# Point mutations in a minibinder for a type I restriction modification DNA specificity domain

The target is a type I restriction modification DNA specificity domain-containing protein from Gammaproteobacteria.

Target sequence: MVDNGVPYIQATHIKNGRVNFDDGYFVTKSWSNKKHKSILMAGDVLIVQTGAGTGDIGLVTEFEQGYNCHALIILQPMGEVIDGSYLSLILRSAYGQSVLYSIRTGGMHPHLNCSEVKFVKIPVPSLEEQRAIYDFVLKINDVYSRLMDVTTKQIALMQERRTALISAAVTGKIDLRGWTQPAEEAAE

Starting binder sequence: GPGVRIRTPEGESEYPLDEVPGAEAALEIIEERFPALRRINERLRRDADDDDDEEAAILYLAIIIFLSERFSPEELEALADALEAADD

Every structure and every outcome described here was computed by a model, and none was measured in the laboratory.

1. The first mutant, E10H/G22E/A26W, was built on the starting design and is predicted to bind far more weakly. In the start, binder E10, in a loop, hydrogen-bonded to target Q49. G22, in the loop before helix 1, lay lightly against target P125 and E129, and A26, on helix 1, sat against target P123. The model found no reliable placement for the mutant, so its new contacts cannot be read. Tryptophan is much larger than alanine and may not have fitted at position 26, but the three mutations were not separated. The start remained the best design so far.

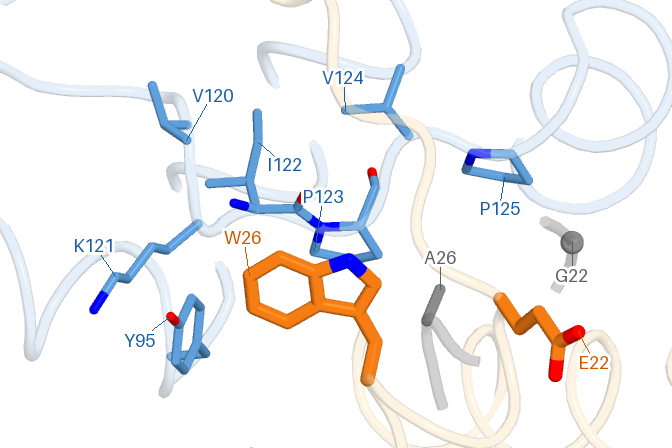
Close-up of A26W and G22E, with the old side chains in gray, the new ones in orange and target residues, including Y95, P123 and P125, in blue. Dashes in these pictures mark polar contacts in a single prediction; the text follows the consensus of the predictions, so the two can differ.

2. E54D/S68G, also made on the start, is predicted to bind about as tightly as its parent. Both residues lie on helix 3 of the binder. E54 sat near target E129, which has the same charge, and D54 made no steady contact. The S68 side chain had hydrogen-bonded to the backbone of target A94 and rested on S93 and A94, whereas G68 only grazed those two residues. Glycine has no side chain to form that bond, and its loss was apparently cheap. Neither mutation was kept.

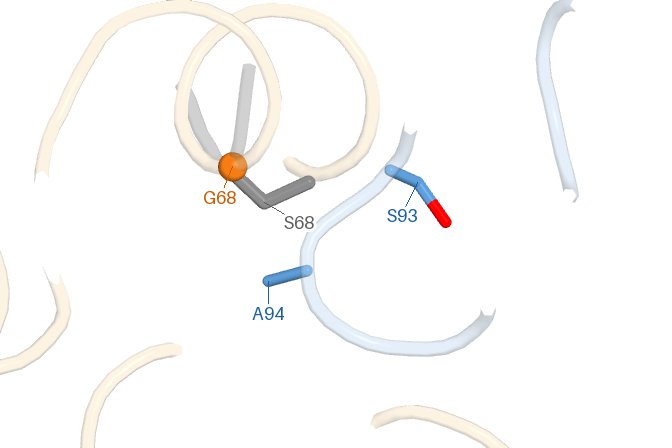
Close-up of S68G beside target residues S93 and A94.

3. The mutant R7Q/P9N/P21Q is predicted to bind neither better nor worse than the start, to any clear degree. On strand 1, the R7 side chain had formed a salt bridge with target D44 and hydrogen bonds to the backbone of K37 and I39. Q7 lost these but still packed against K37 and I74 and kept its backbone pairing with I74. N9 stayed against target A71, as P9 had. In the loop before helix 1, Q21 gained backbone pairing with target V124 and S126, while neighboring D18 lost its own with V124. Uncharged glutamine cannot replace the salt bridge, but the new backbone bonds may have compensated. The start was retained.

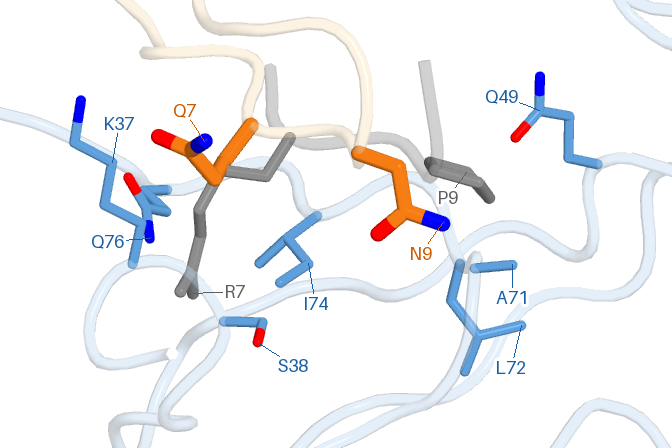
Close-up of R7Q and P9N, with target residues including K37, A71, I74 and Q76.

4. With I6V/I63V, predicted binding was essentially unchanged. I6, on strand 1, had packed against target L75, C114, V117 and K118, and V6 kept only L75. I63, on helix 3, touched target I140 lightly, and V63 did the same. Valine is slightly smaller than isoleucine but just as greasy, which may explain why the reduced contact cost so little. The best design so far was still the start.

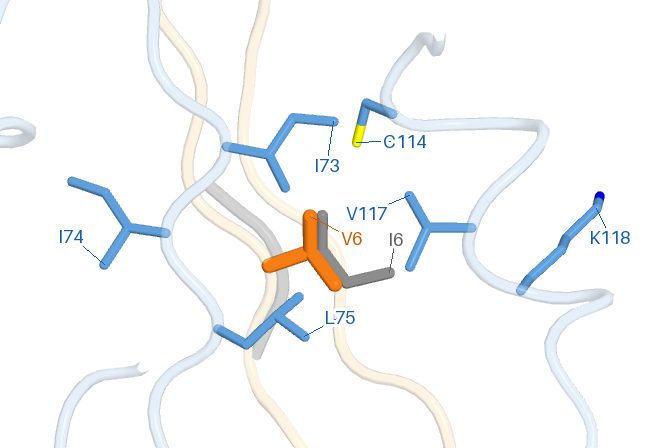
Close-up of I6V among target residues L75, C114, V117 and K118.

5. R5Q/E14L/L17F is predicted to bind more weakly than the start. On strand 1, Q5 kept both contacts of R5: backbone pairing with target Q76 and packing on M78. On strand 2, E14 had lightly touched target K118, and L14 did not. In the loop that follows, F17 held on to I82 and V124 but exchanged V81 for I122. Farther away, L59 on helix 3 came off target F136. Losing a negative charge near K118 may have hurt, though these modest changes do not clearly explain the result. None of the three was carried forward.

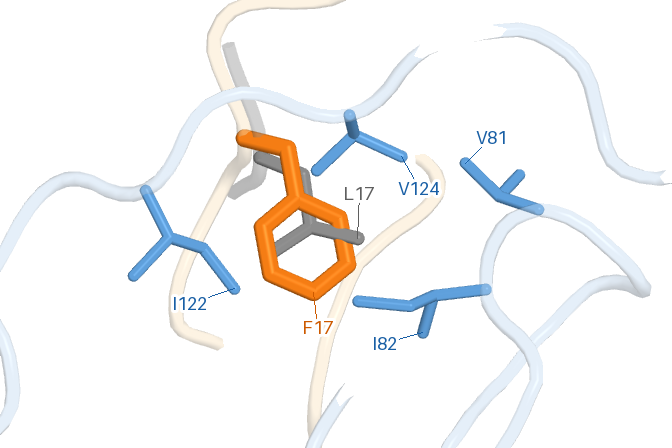
Close-up of L17F near target residues V81, I82, I122 and V124.

6. The double mutant P9E/Y15W is predicted to bind more tightly than the start, and it became the best design so far, with both mutations carried forward. In its loop, E9 still packed on target A71 and its side chain added a hydrogen bond to the A71 backbone. On strand 2, Y15 had packed on K118 and V120 and hydrogen-bonded to the V120 backbone. W15 kept all of this, spread onto L75, V117 and I122, and also bonded to the backbone of K118. Tryptophan's larger aromatic surface probably suits this mostly greasy patch, although the two mutations were not tested apart.

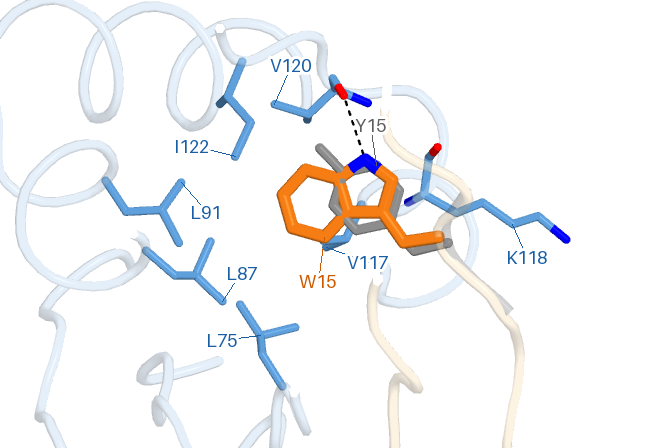
Close-up of Y15W with target residues including L75, V117, K118, V120 and I122.

7. L17D/E19D/A62L/R70Q, made on that new parent, is predicted to bind far more weakly. L17 had packed on target I82, I122 and V124, and D17 made no steady contact. In the same loop, residue 19 moved from V81 to F119. On helix 3, L62 lost A62's contact with F136, and Q70 exchanged R70's hydrogen bond to N141 for contacts with R162. The whole binder shifted on the target. A charged aspartate is a poor match for the greasy surroundings of position 17, which may be part of the cause, but four mutations came together. The parent was kept.

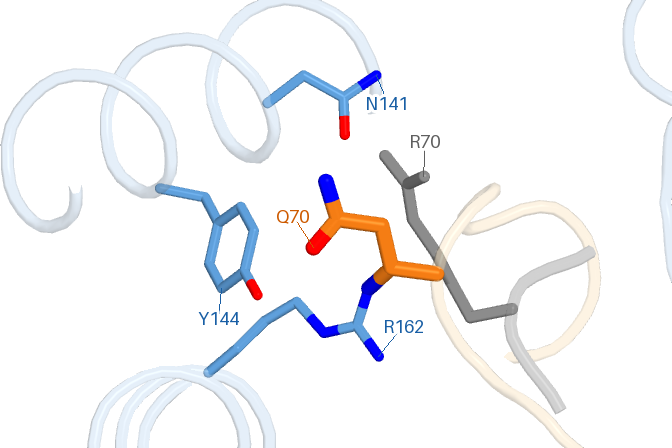
Close-up of R70Q with target residues N141, Y144 and R162.

8. The mutant I6A/E12P/E19Y/I58V is predicted to bind more weakly than the best design so far. I6 had packed on target L75, V117 and K118, while A6 made only slight contact with I74, L75 and C114. E12, on strand 2, had no steady contact before or after the change to proline. Y19 kept V81 and added V124, and V58, on helix 3, held the same target residues as I58: E129, A132, I133 and F136. Alanine may simply be too small to fill the space at position 6, where valine had been tolerated. No mutation was retained.

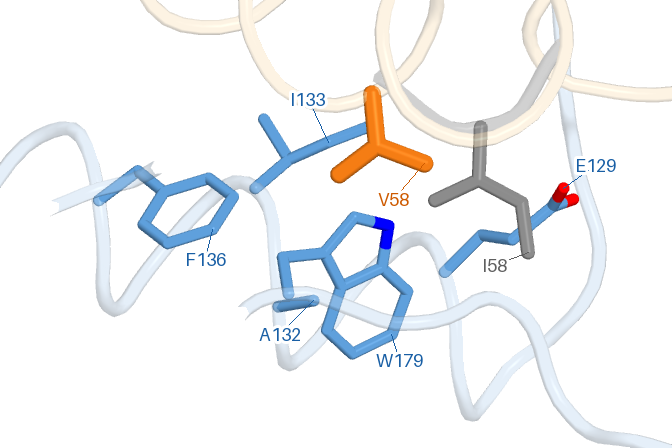
Close-up of I58V with target residues including E129, A132, I133 and F136.

9. A26W/I30Y changed two residues on helix 1 and is predicted to bind far more weakly. W26 stayed on target P123 and reached Y95 and I122. Y30 gained a hydrogen bond to S93 and kept Y95, but lost P123. Nearby, binder E19 came away from V81, V20 lost its backbone pairing with V124, and I29 left Y95. The added bulk may have pushed these neighbors out of place, so that new contacts came at the expense of old ones. The P9E/Y15W design stayed in the lead.

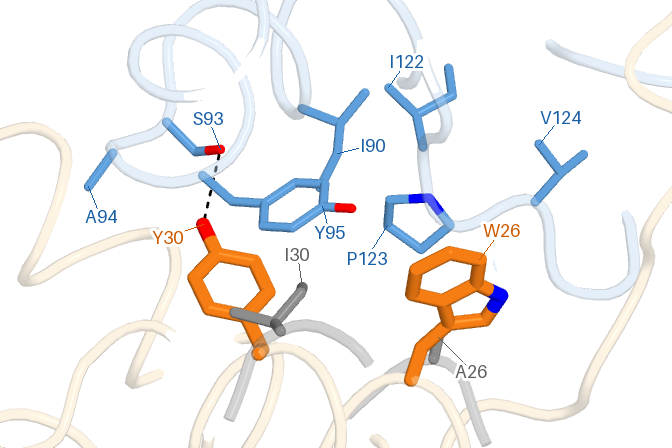
Close-up of I30Y and A26W with target residues including S93, Y95, I122 and P123.

10. For E19R/D47L/S68G, the prediction was binding about as tight as the parent's. R19 packed on target V81, just as E19 had. D47, on helix 2, touched nothing on the target, and neither did L47. G68 lost the side-chain hydrogen bond to the A94 backbone and kept only a light touch on A94, and neighboring E69 no longer packed on R92. As with the earlier S68G mutant, the missing serine side chain seems to have mattered little. The best design so far did not change.

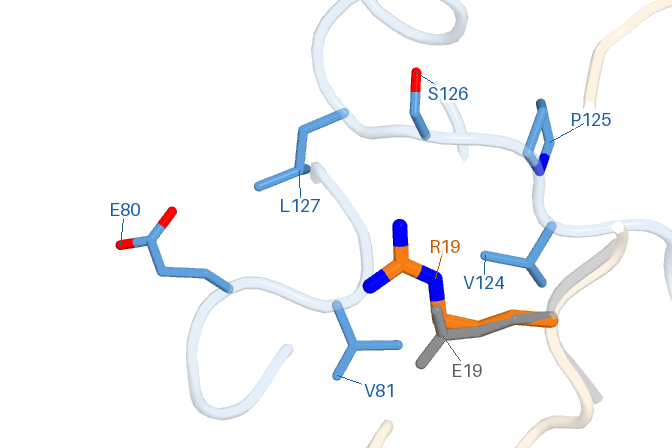
Close-up of E19R with target residues including E80, V81, V124 and P125.

11. The mutant R7D/E14R/R33F is predicted to bind more weakly. R7 had formed a salt bridge with target D44, hydrogen bonds to Q76 and to the backbone of K37 and I39, and packing on I74. D7 kept only the backbone pairing with I74. Position 14 touched K118 lightly in both designs. On helix 1, F33 packed on Y95, S98 and V99 like R33, but lost the hydrogen bond to S98. Aspartate puts a negative charge where a positive one had faced D44, a likely penalty that neutral glutamine would have avoided. All three mutations were dropped.

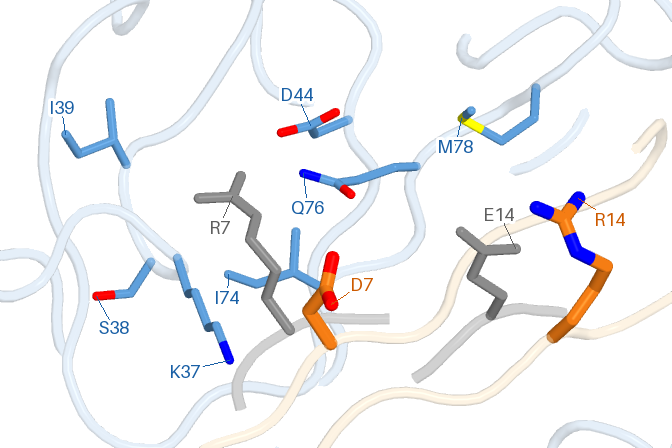
Close-up of R7D and E14R with target residues including K37, I39, D44, I74 and Q76.

12. R5N/T8Y/G22M is also predicted to bind more weakly than the best design so far. The mutated positions kept their contacts: N5 with target Q76 and M78, Y8 with I73 and C114, and M22 lightly with P125 and E129. The losses were next door, where binder R7 gave up its hydrogen bond to Q76, E9 its bond to the A71 backbone, and R33 its packing on V99. The lost polar contacts may have contributed, but the contacts do not show which mutation was responsible. The parent was kept.

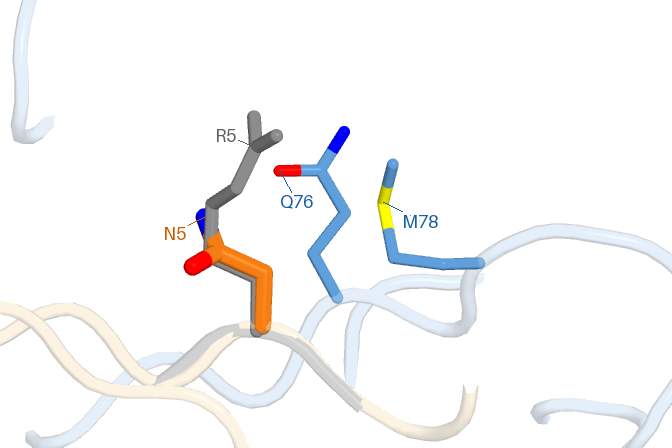
Close-up of R5N with target residues Q76 and M78.

13. D47L/E69I/F71L is predicted to bind more tightly, and all three mutations were carried into a new best design. L47 still had no steady contact with the target. On helix 3, E69 had packed on target R92 and formed a salt bridge with it, whereas I69 kept only the packing. In the loop just after, F71 had touched nothing, and L71 reached I166. W15 lost its bond to the K118 backbone, and R33 came off V99. Isoleucine's greasy side chain may pay for the lost salt bridge, but the contacts alone do not account for the gain.

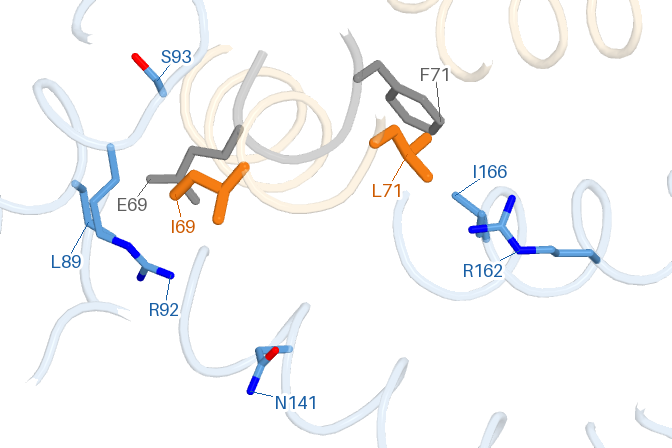
Close-up of E69I and F71L with target residues including L89, R92, S93 and I166.

14. E19R/S68G, now on the new parent, is predicted to bind with about the same strength as that parent. The R19 side chain hydrogen-bonded to the backbone of target E80 and packed on V81, where E19 had only packed. G68 lost the bond to the A94 backbone and lightly touched R92, S93 and A94. Elsewhere L17 gained V81 and R33 gained V99, while E9 left A71 and V20 left V124. Arginine's added polar contact and glycine's lost one may roughly have balanced. Neither was carried forward.

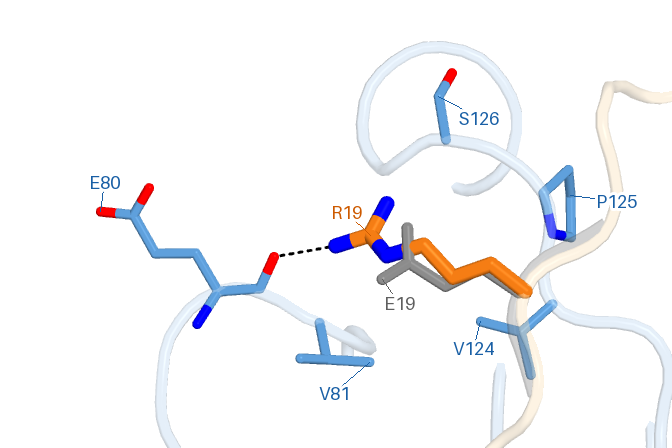
Close-up of E19R with target residues E80, V81, V124, P125 and S126.

15. The mutant E19R/D53S/E54P/L59K is predicted to bind more tightly than its parent, and all four mutations were carried forward. The R19 side chain hydrogen-bonded to the backbone of target E80, V81 and P125 while still packing on V81. S53, in the loop before helix 3, and P54, at the start of that helix, had no steady contact, like the residues they replaced. K59 packed on F136 as L59 had. L17 gained V81, and I63 gained F136, which I58 lost. Arginine's long, polar side chain probably helped it hold several backbone groups, but its share of the gain was not isolated.

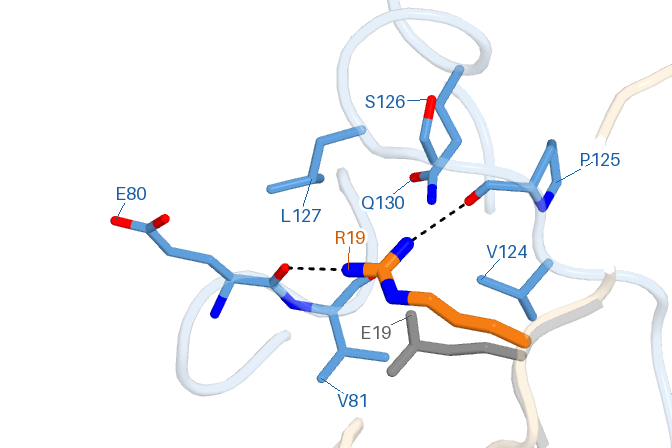
Close-up of E19R with target residues including E80, V81, V124 and P125.

16. G3F/I63W/I65W is predicted to bind far more weakly than the best design so far. At the start of the chain, F3 kept G3's backbone pairing with target M78. On helix 3, W63 held I140 but lost F136, and W65 spread from L89 onto I90, S93 and Y95. Meanwhile, R19 lost its hydrogen bonds to the backbone of E80, V81 and P125. Two large tryptophans may be too bulky for this helix to sit well, even though one of them touched more of the target. The parent was kept.

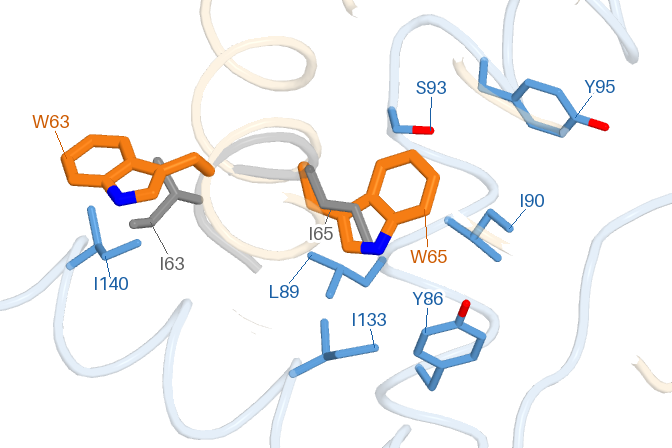
Close-up of I65W and I63W with target residues including L89, I90, Y95, I133 and I140.

The best design overall was therefore E19R/D53S/E54P/L59K on its parent. It carries P9E, Y15W, E19R, D47L, D53S, E54P, L59K, E69I and F71L relative to the start, and is predicted to bind far more tightly.

Final binder sequence: GPGVRIRTEEGESEWPLDRVPGAEAALEIIEERFPALRRINERLRRLADDDDSPEAAIKYLAIIIFLSIRLSPEELEALADALEAADD

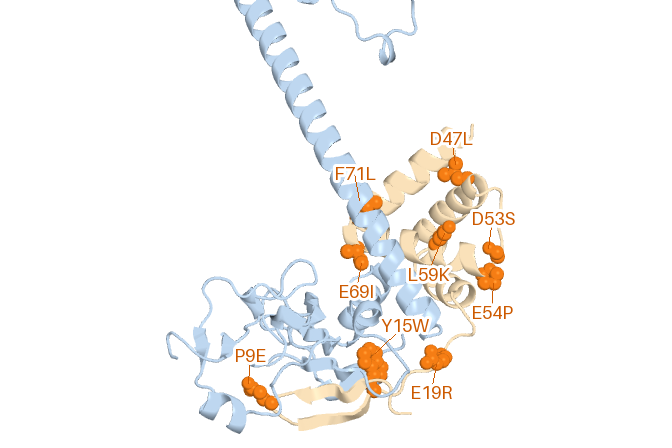
The whole final complex, with the target in pale blue, the binder in pale orange and the side chains that differ from the start as orange spheres.

What does this target want from a binder? The predictions favor an edge strand whose backbone pairs with target I74, Q76 and M78 through binder residues 7, 5 and 3. Position 6 favors a medium-sized greasy side chain: valine was tolerated, while alanine appeared in a weaker mutant. Position 7 favors arginine near D44. Glutamine was tolerated there, but aspartate came with weaker predicted binding.

Around the adjoining loops, the predictions favor tryptophan at 15 and a greasy residue at 17, with leucine the best supported. Glutamate at 9 and arginine at 19 can both hold the target's backbone, though their separate effects remain unproven. On helix 1, position 26 favors a small residue, since both mutants with tryptophan there fared far worse, each alongside other changes. I30 and R33 are best left alone, on the limited evidence available.

Helix 3 favors greasy side chains of moderate size at 58, 63 and 65, beside target I133, F136, I140 and L89. Isoleucine at 69 belongs to an improved design, and position 68 tolerates glycine. What the predictions advise against is extra bulk on the helices, a negative charge at 7 or 17, and counting new contacts as a gain without checking what neighboring residues lose.